Antibody variants against a nucleoside phosphorylase

The starting design is an antibody Fv modelled against the strands and loops of pyrimidine/purine nucleoside phosphorylase from Anaeromyxobacter sp. All structures and outcomes here are computed predictions about the interface, not measurements.

Target: MNDRPRPCSNPAMLKHNTYFEGGVQSVGFERNGRRHTVGVVDAGEFHFATDAAERMTVVSGELWAKLPGEAAFRPFASGTVFEVPAKSGFEVKALAPAAYLCEFL

Starting design: VH: QVQLQESGPGLVKPSETLSLTCTVSGFSLEINGTHWVRQAPGKGLEWLGVIRLSGSTLYNTPFTSRLTISVDTSKNQFSLKLSSVTAADTAVYYCARYGGSVLSHWGQGTLVTVSS VL: EIVLTQSPDFQSVTPKEKVTITCRASQSVGSYLHWYQQKPDQSPKLLIKHATTLQSGIPSRFSGSGSGTDFTLTINSLEAEDAATYYCQQNNSAAMTFGQGTKLEIK

The two are predicted to dock like this:
Amino acid sequence: MNDRPRPCSNPAMLKHNTYFEGGVQSVGFERNGRRHTVGVVDAGEFHFATDAAERMTVVSGELWAKLPGEAAFRPFASGTVFEVPAKSGFEVKALAPAAYLCEFL
Amino acid sequence: QVQLQESGPGLVKPSETLSLTCTVSGFSLEINGTHWVRQAPGKGLEWLGVIRLSGSTLYNTPFTSRLTISVDTSKNQFSLKLSSVTAADTAVYYCARYGGSVLSHWGQGTLVTVSS
Amino acid sequence: EIVLTQSPDFQSVTPKEKVTITCRASQSVGSYLHWYQQKPDQSPKLLIKHATTLQSGIPSRFSGSGSGTDFTLTINSLEAEDAATYYCQQNNSAAMTFGQGTKLEIK
Repeated sequence: MNDRPRPCSNPAMLKHNTYFEGGVQSVGFERNGRRHTVGVVDAGEFHFATDAAERMTVVSGELWAKLPGEAAFRPFASGTVFEVPAKSGFEVKALAPAAYLCEFL
Repeated sequence: QVQLQESGPGLVKPSETLSLTCTVSGFSLEINGTHWVRQAPGKGLEWLGVIRLSGSTLYNTPFTSRLTISVDTSKNQFSLKLSSVTAADTAVYYCARYGGSVLSHWGQGTLVTVSS
Repeated sequence: EIVLTQSPDFQSVTPKEKVTITCRASQSVGSYLHWYQQKPDQSPKLLIKHATTLQSGIPSRFSGSGSGTDFTLTINSLEAEDAATYYCQQNNSAAMTFGQGTKLEIK
């Protein structure tokens, strides 16, 4: 199902996002004035760019991340957290589909 | 060094199925799988679809009814089948490696001509 | 579908000139915009990734700028081997799309 433009500004609607030809998909919402997404990374390796700083919590499975300034991927199991600065980026790798919560700080 | 090589028949008759193979060689297993892109003579680039090593696929909307992309991980081979071809499907077909969210490595391309 | 519109479609250029090619997206793609060079009878080659990052092995005369909907590829002091067709490409959606291409020829 294609994501369609909203006809008017309606911030209460859930927003479905698809990136990288379906390799990453998420649903966005606001809570207490802060943007959130809950998403799934399919098996694969992807580059995420950040505008605002982000806190990533792994919810199910495992994500490998190469964070700014680091030379190698590190594993993040379910229940673990990492943060990425604003105006930056990071590499994400999943060997099988994994779920995350992203909070925009 | 990662290399990609497309292979298959250069000539296909209208209404038949175009069938191509992309063989990937080099060092590391590529978990992002392979994307397929085509280019009609004198025209621009058109993304066809992707299969990841997980087996998940996504096809560009115009091709969803005719396109099948598959993978044989034991041979590091990706396959493309496009059914019910017409002259409009005449193009150079590329497979490309997706790394860091970009098409970083491309095969040399193979021309497929659809003609009776 | 996110449509990418390049300008110009064609440009005849003199060596050592500065060349600018633009790409406009029908909706924001953030920084998920990439540039490729394709010489006659060759595969596309990645030049610029993520709007501004020069791919390894690409000469420093190439640069990219922009974010959101408006992007520019710049060749600062054109060389003869830069005669090619240039494509922008986005992947901030389900289907990746390419611009229609900009062909540069040497005068």

Numbering is sequential along each chain. Target loop residues Phe20 and Glu21 sit between the antibody chains. Light-chain Tyr32 and Asn91 lie against Phe20, heavy-chain Tyr98 hydrogen-bonds to Glu21, and heavy-chain Arg52 holds the backbone of both. Heavy-chain loops also reach along target Asp42 to His47. Each variant is made from and compared with the working design, the best so far.

Would heavy-chain Arg52Gln + light-chain His50Leu + Met96Lys disrupt binding?

Result: Yes, predicted binding is severely disrupted. The original residues held target Phe20, Glu21 and His47. Glutamine may be too short to replace arginine's bonds to the target backbone, but no reliable pose shows which edit matters.

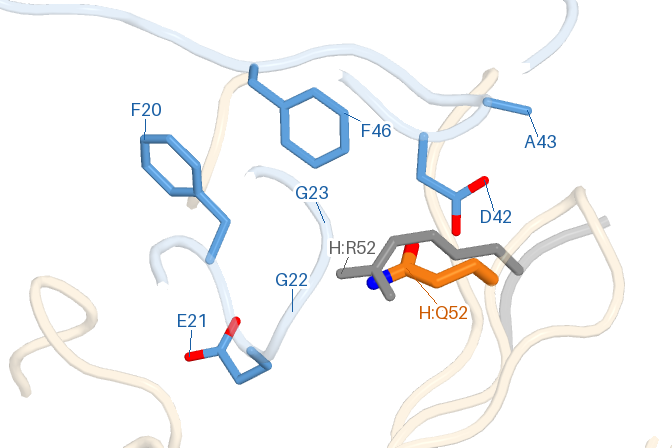
Heavy-chain Arg52Gln near target Phe20 and Glu21, with the old side chain gray, the new orange and target residues blue. Only one of the repeated predictions is pictured each time, with dashes for its possible hydrogen bonds; the text goes by what most predictions agree on, which may be fewer bonds.

Is heavy-chain Ile31Gly + Asn32Lys an improvement?

Result: No, it is predicted to be on par, so the working design stays. Glycine trades packing against target Gly44 and Leu95 for a backbone bond to Glu45. Lysine replaces asparagine's contacts with a salt bridge to that glutamate. Gains and losses may cancel.

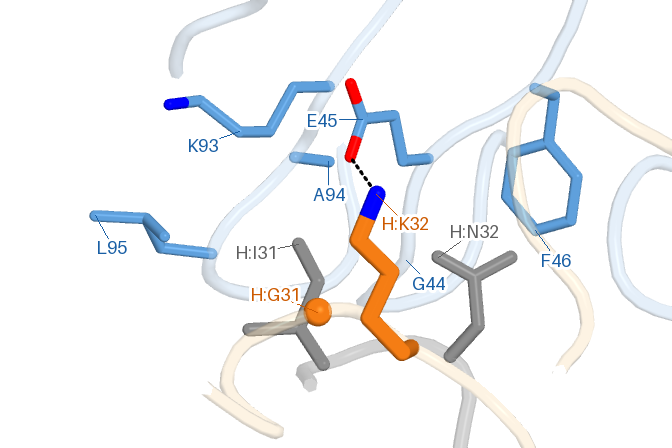
Heavy-chain Ile31Gly + Asn32Lys near target Gly44, Glu45 and Leu95.

Is binding tighter, looser or the same with heavy-chain Gly100Ser + light-chain Ser93His + Met96Ala?

Result: Tighter, by prediction, and this becomes the working design. The new serine hydroxyl in CDR-H3 bonds to target Glu91. Histidine loses its predecessor's backbone bond to target Glu21, while alanine still touches that glutamate, perhaps leaving it more room. Heavy-chain Ser54 also gains contacts with target Asp42 and Pro97. No edit can be credited alone.

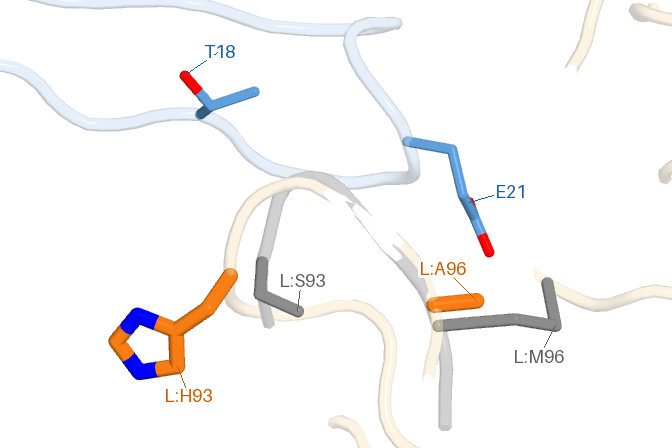
Light-chain Ser93His + Met96Ala near target Thr18 and Glu21.

What does heavy-chain Ser101Met + light-chain Ser31Lys + Tyr32Phe do to binding?

Result: It greatly weakens predicted binding, leaving the pose uncertain. Heavy-chain Ser101 sat among target Phe20, Phe46 and His47, where methionine may not fit. Phenylalanine also lacks the tyrosine hydroxyl that bonded to the backbone of target Ala49.

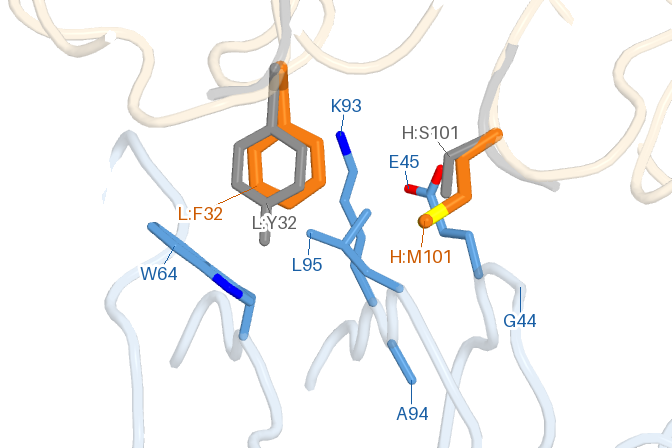
Heavy-chain Ser101Met + light-chain Tyr32Phe, with the old binder overlaid on the new pose and target Glu45, Trp64 and Lys93 drawn.

Would heavy-chain Leu53Gly + Ser101Ala disrupt binding?

Result: Yes, slightly, in the model. Alanine stays against target Phe20 and Phe46 but cannot make serine's bond to the His47 backbone. Glycine gives up leucine's faint contact with target Ala43 and Leu95, and its CDR-H2 neighbours lose some packing. Either edit could contribute.

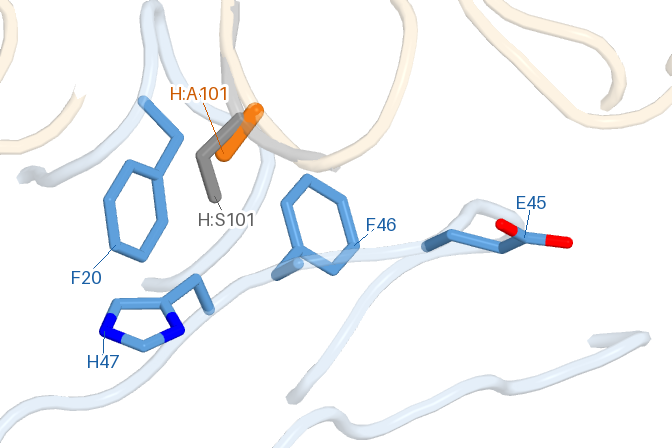
Heavy-chain Ser101Ala near target Phe20, Phe46 and His47.

Is heavy-chain His35Arg + light-chain Ala94Leu + Ala96Lys an improvement?

Result: No, it is a large predicted step backward. Arginine and lysine both form salt bridges with target Glu21, where their predecessors simply packed. However, heavy-chain contacts with target Gly44, Phe46 and Pro97 are lost, suggesting that three larger side chains around the glutamate disturb the wider fit.

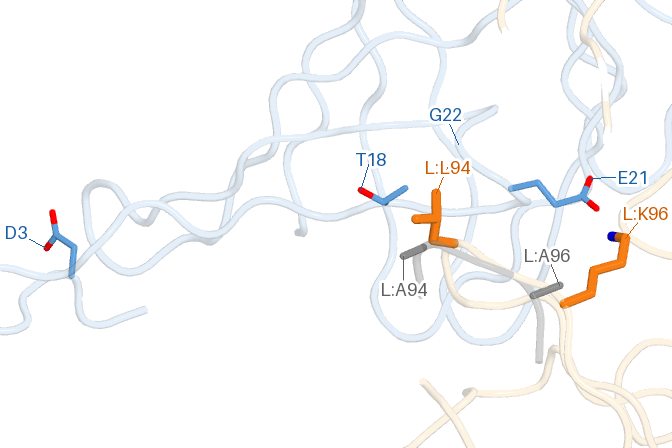
Light-chain Ala94Leu + Ala96Lys near target Thr18 and Glu21.

Is binding tighter, looser or the same with heavy-chain Ile31Asp + Leu58Arg + light-chain Tyr32Asn?

Result: About the same, as modelled, and the edits are not kept. Aspartate loses most of isoleucine's packing, and asparagine keeps target Phe20 but drops the bond to Ala49. In possible compensation, arginine reaches target Gly22 and heavy-chain Glu30 pairs with target Lys93.

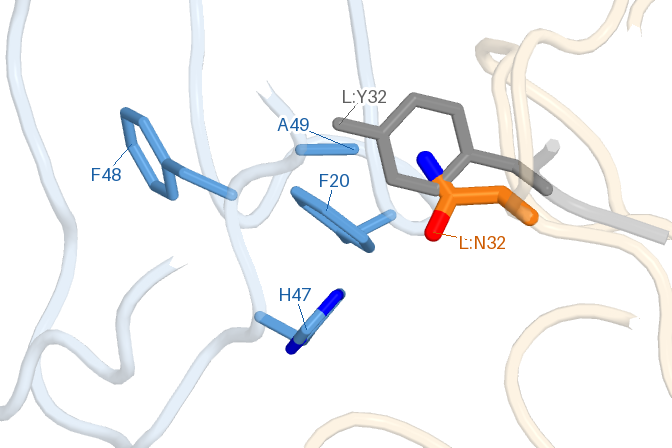
Light-chain Tyr32Asn near target Phe20 and Ala49.

What does heavy-chain Ser100Lys + Ser101Tyr + light-chain Asn91Arg do to binding?

Result: It sharply weakens predicted binding, and no dependable pose emerges. The serines bonded to target Glu91 and His47, and the asparagine held target Phe20. All three replacements are much larger, so crowding is a plausible cause.

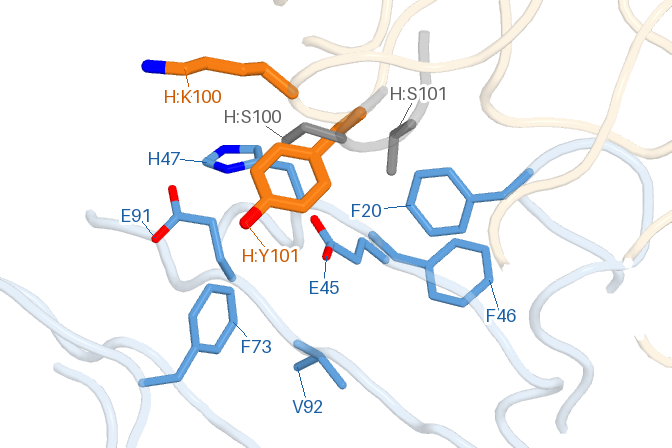
Heavy-chain Ser100Lys + Ser101Tyr near target Phe20, His47 and Glu91.

Would heavy-chain Tyr98Arg + light-chain His50Phe + Ala94Gln disrupt binding?

Result: Yes, binding is predicted to suffer. Arginine makes a salt bridge with target Glu21 but gives up tyrosine's packing against Phe20 and Glu21. Both light-chain positions keep their contacts, which hints that the ring is worth more here than the charge.

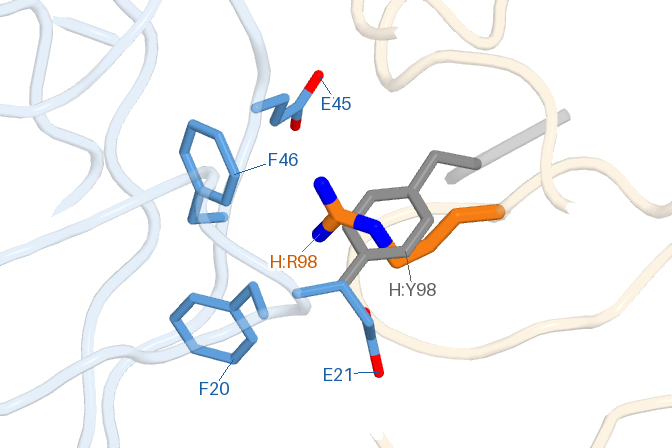
Heavy-chain Tyr98Arg near target Phe20, Glu21 and Phe46.

Is heavy-chain Ser100Gly + Ser101Ala + light-chain Tyr32Asn an improvement?

Result: Yes, a slight predicted improvement, and it becomes the working design. Alanine rests against target Phe46 and His47, and asparagine against Phe20. Hydrogen bonds to target Glu91, His47 and Ala49 disappear, while light-chain Ala94 gains a backbone bond to target Glu21. Smaller side chains may let the loops settle, though the contacts do not clearly explain the gain.

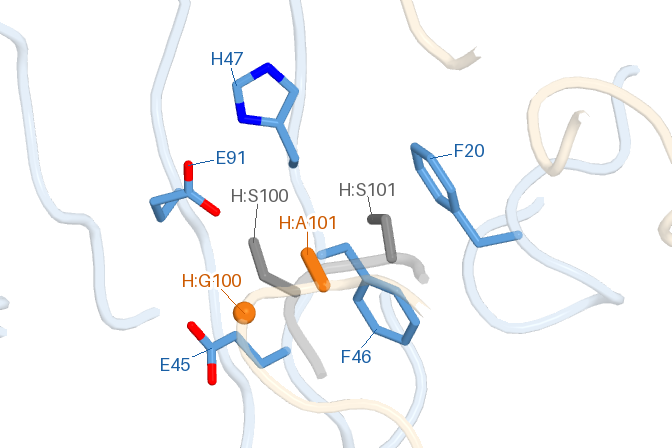
Heavy-chain Ser100Gly + Ser101Ala near target Phe46, His47 and Glu91.

Is binding tighter, looser or the same with heavy-chain Arg52Thr + light-chain Asn32Thr?

Result: Far looser, by prediction, with no trustworthy pose. Arginine bonded to the backbone of target Phe20 and Glu21 and lay against Gly23, Asp42 and Phe46. Threonine probably cannot span that surface, although replacing the asparagine beside target Phe20 may also matter.

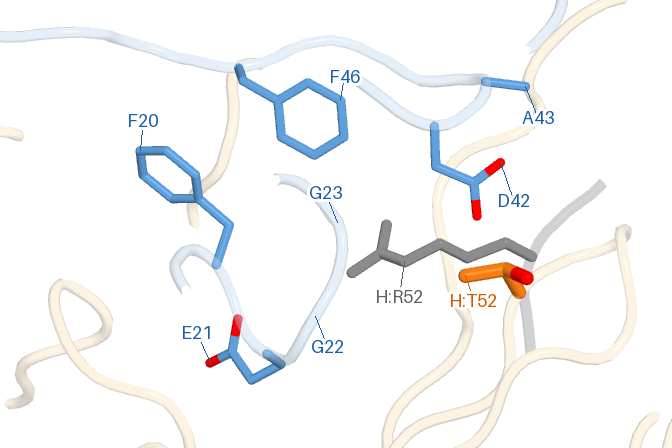
Heavy-chain Arg52Thr near target Phe20, Glu21, Asp42 and Phe46.

What does heavy-chain Asn32Leu + Gly100His + light-chain Asn92Lys do to binding?

Result: Nothing notable; predicted binding holds steady and the working design stays. Leucine exchanges a bond to the target Glu45 backbone for packing against Ala43, Gly44, Lys93 and Leu95, apparently partly at the expense of heavy-chain Ile31. Histidine only grazes the target, and lysine keeps target Tyr19 while adding a backbone bond to Phe20.

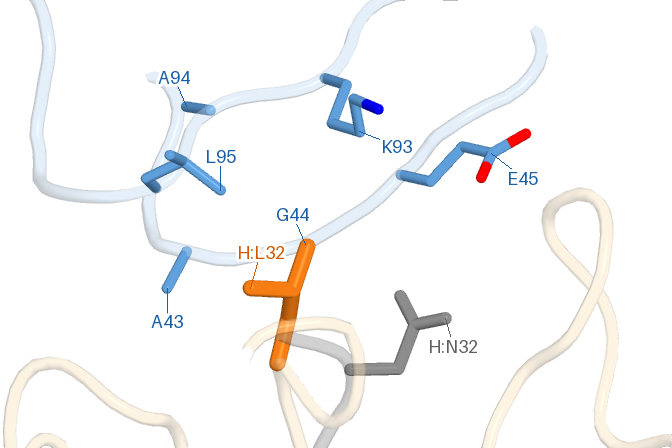
Heavy-chain Asn32Leu near target Gly44, Glu45 and Leu95.

Would heavy-chain Ile31His + light-chain Asn91Met + Asn92Gln disrupt binding?

Result: Yes, severely in the prediction, and the antibody cannot be placed reliably. Isoleucine covered target Gly44, Lys93 and Leu95, while the asparagines held Phe20 and Tyr19. Both variants that enlarge light-chain Asn91 fare badly, suggesting limited room there, though neither isolates it.

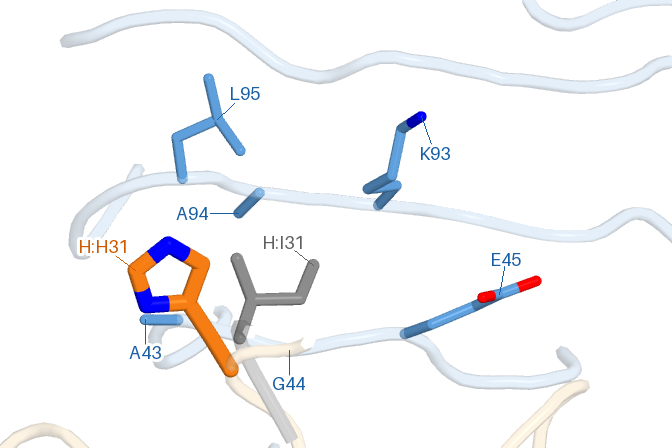
Heavy-chain Ile31His near target Gly44, Lys93 and Leu95.

Is heavy-chain Ser56Glu + light-chain Gln89Lys an improvement?

Result: No, it is a predicted step backward. Serine's hydrogen bond to target Asp42 gives way to two neighbouring negative charges, which probably repel. Lysine forms a salt bridge with target Glu21, which glutamine hardly reached, but heavy-chain bonds to the target backbone at Phe20 and Glu45 are lost.

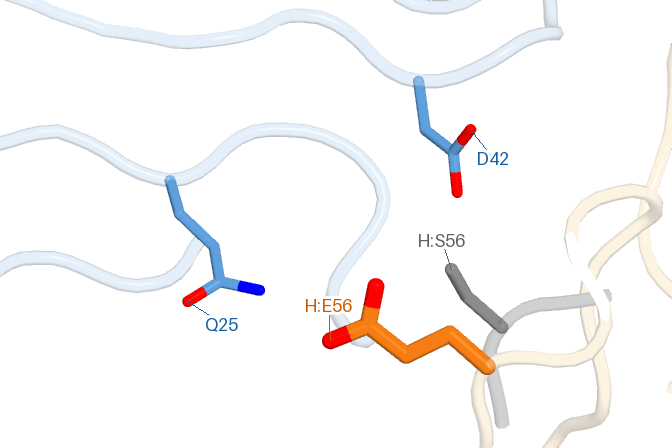
Heavy-chain Ser56Glu near target Gln25 and Asp42.

Is binding tighter, looser or the same with heavy-chain Ile31Trp + Ser54Thr + Ser56Tyr?

Result: Much looser, as modelled. Tryptophan finds no lasting contact where isoleucine packed. Threonine keeps its position's bond to target Asp42, but tyrosine loses the other and lies against Gly22. Heavy-chain Asn32 and Arg52 lose bonds to target Glu45, Phe20 and Glu21, so the added bulk may shift both loops.

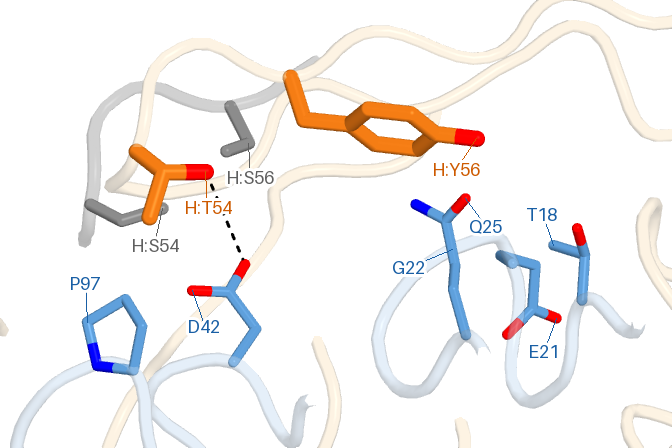
Heavy-chain Ser54Thr + Ser56Tyr near target Gly22, Asp42 and Pro97.

What does heavy-chain Leu53Gly + light-chain Asn92Tyr + Ala94Ser do to binding?

Result: Predicted binding holds steady, and the edits are not kept. Glycine loses leucine's contact with target Ala43. Tyrosine extends its position's contacts from target Tyr19 to Phe20, and serine adds packing against Thr18, perhaps balancing that loss.

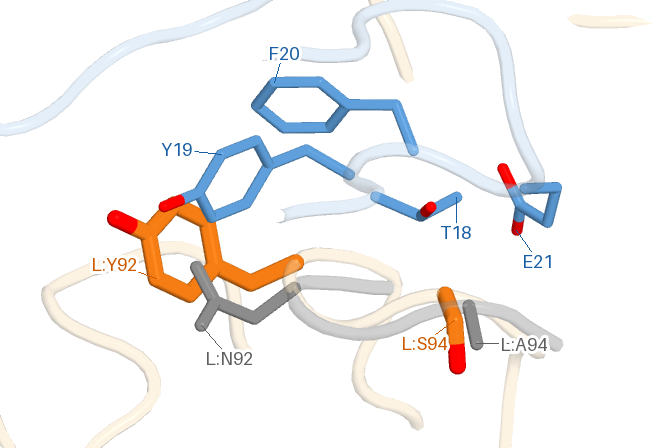
Light-chain Asn92Tyr + Ala94Ser near target Thr18, Tyr19 and Phe20.

Would heavy-chain Ile31Leu + Leu53Gly + Tyr98Arg disrupt binding?

Result: Yes, predicted binding falls steeply. The new leucine keeps most of isoleucine's packing, while glycine loses target Ala43. Arginine again pairs with target Glu21 in tyrosine's place, and heavy-chain Arg52 again loses its bond to target Phe20. The repetition suggests that Tyr98Arg disturbs this site.

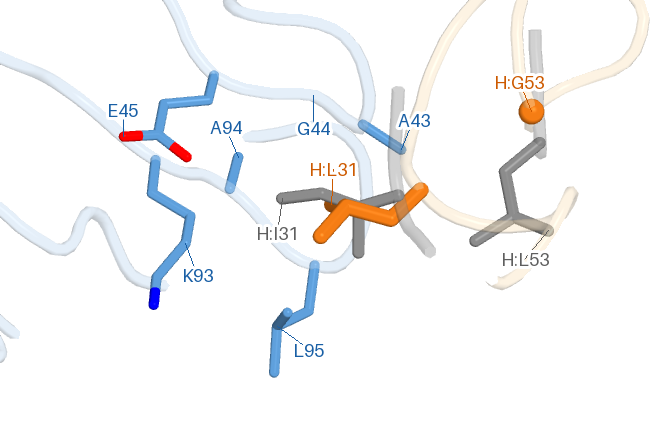
Heavy-chain Ile31Leu + Leu53Gly near target Ala43, Gly44 and Leu95.

Is heavy-chain Tyr98Arg + light-chain Ser31Arg + Asn91Lys an improvement?

Result: No, it is predicted to be far worse, with an unresolved pose. Tyrosine held target Glu21 and Phe46, asparagine held Phe20, and serine only brushed His47 and Ala49. Three long, positive side chains may suit this largely aromatic patch poorly.

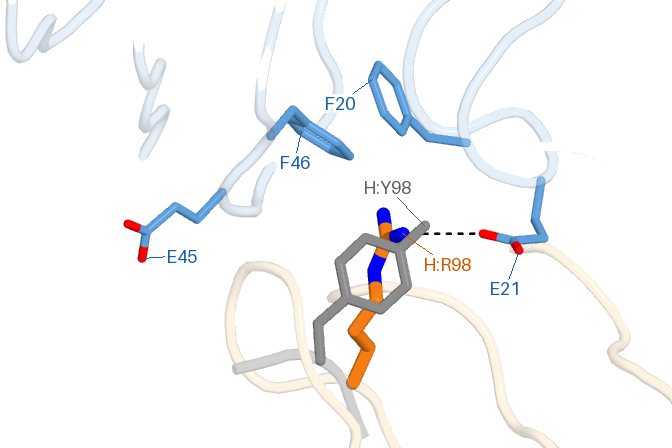
Heavy-chain Tyr98Arg near target Glu21, Glu45 and Phe46.

Is binding tighter, looser or the same with heavy-chain Ile31Gln + Leu58Arg?

Result: Slightly tighter, by prediction, and both edits are carried forward. Glutamine exchanges isoleucine's packing for a backbone bond to target Gly44. The longer arginine keeps leucine's contact with target Glu21 and adds Gly22. A backbone bond to target Glu21 also passes from light-chain Ala94 to His93. Either edit could supply the small gain.

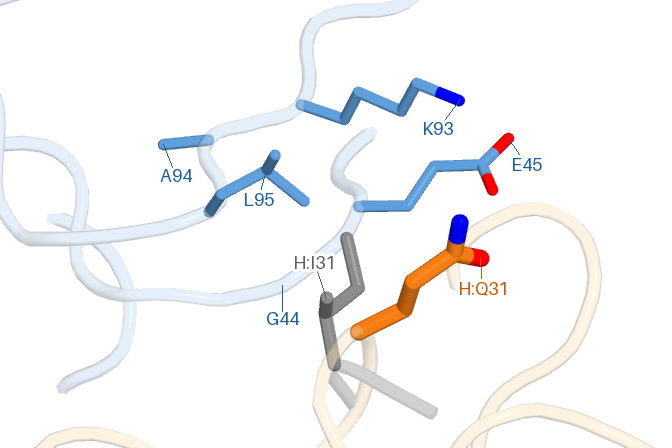
Heavy-chain Ile31Gln near target Gly44, Lys93 and Leu95.

This working design is the best overall and is predicted to bind far better than the start, with a confidently modelled interface. It carries heavy-chain Ile31Gln + Leu58Arg + Ser101Ala and light-chain Tyr32Asn + Ser93His + Met96Ala.

Final design: VH: QVQLQESGPGLVKPSETLSLTCTVSGFSLEQNGTHWVRQAPGKGLEWLGVIRLSGSTRYNTPFTSRLTISVDTSKNQFSLKLSSVTAADTAVYYCARYGGAVLSHWGQGTLVTVSS VL: EIVLTQSPDFQSVTPKEKVTITCRASQSVGSNLHWYQQKPDQSPKLLIKHATTLQSGIPSRFSGSGSGTDFTLTINSLEAEDAATYYCQQNNHAAATFGQGTKLEIK

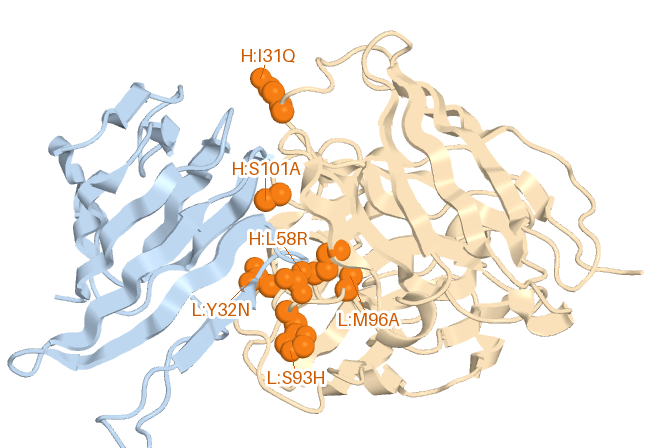
The whole final complex, with the target pale blue, the binder pale orange and side chains that differ from the start as orange spheres.

The predictions favor a binder that encloses target Phe20 and Glu21 with packing and hydrogen bonds. Heavy-chain Arg52 supplies reach, heavy-chain Tyr98 a ring and a hydroxyl, and light-chain Asn91 a compact fit with a backbone bond. Every variant replacing one of them fares worse, although always alongside other edits.

They also favor small residues at heavy-chain 101, against target Phe46 and His47, and at light-chain 96, beside target Glu21, with small hydroxyl side chains at heavy-chain 54 and 56 for target Asp42. Heavy-chain 31 and 32 and light-chain 92 appear more tolerant. The things to avoid are bulk at heavy-chain 101, an acid or large ring at heavy-chain 56, and positive side chains crowded around target Glu21. Heavy-chain Arg58 can lie alongside that glutamate, but every variant that forms a new salt bridge to it is predicted to bind more weakly.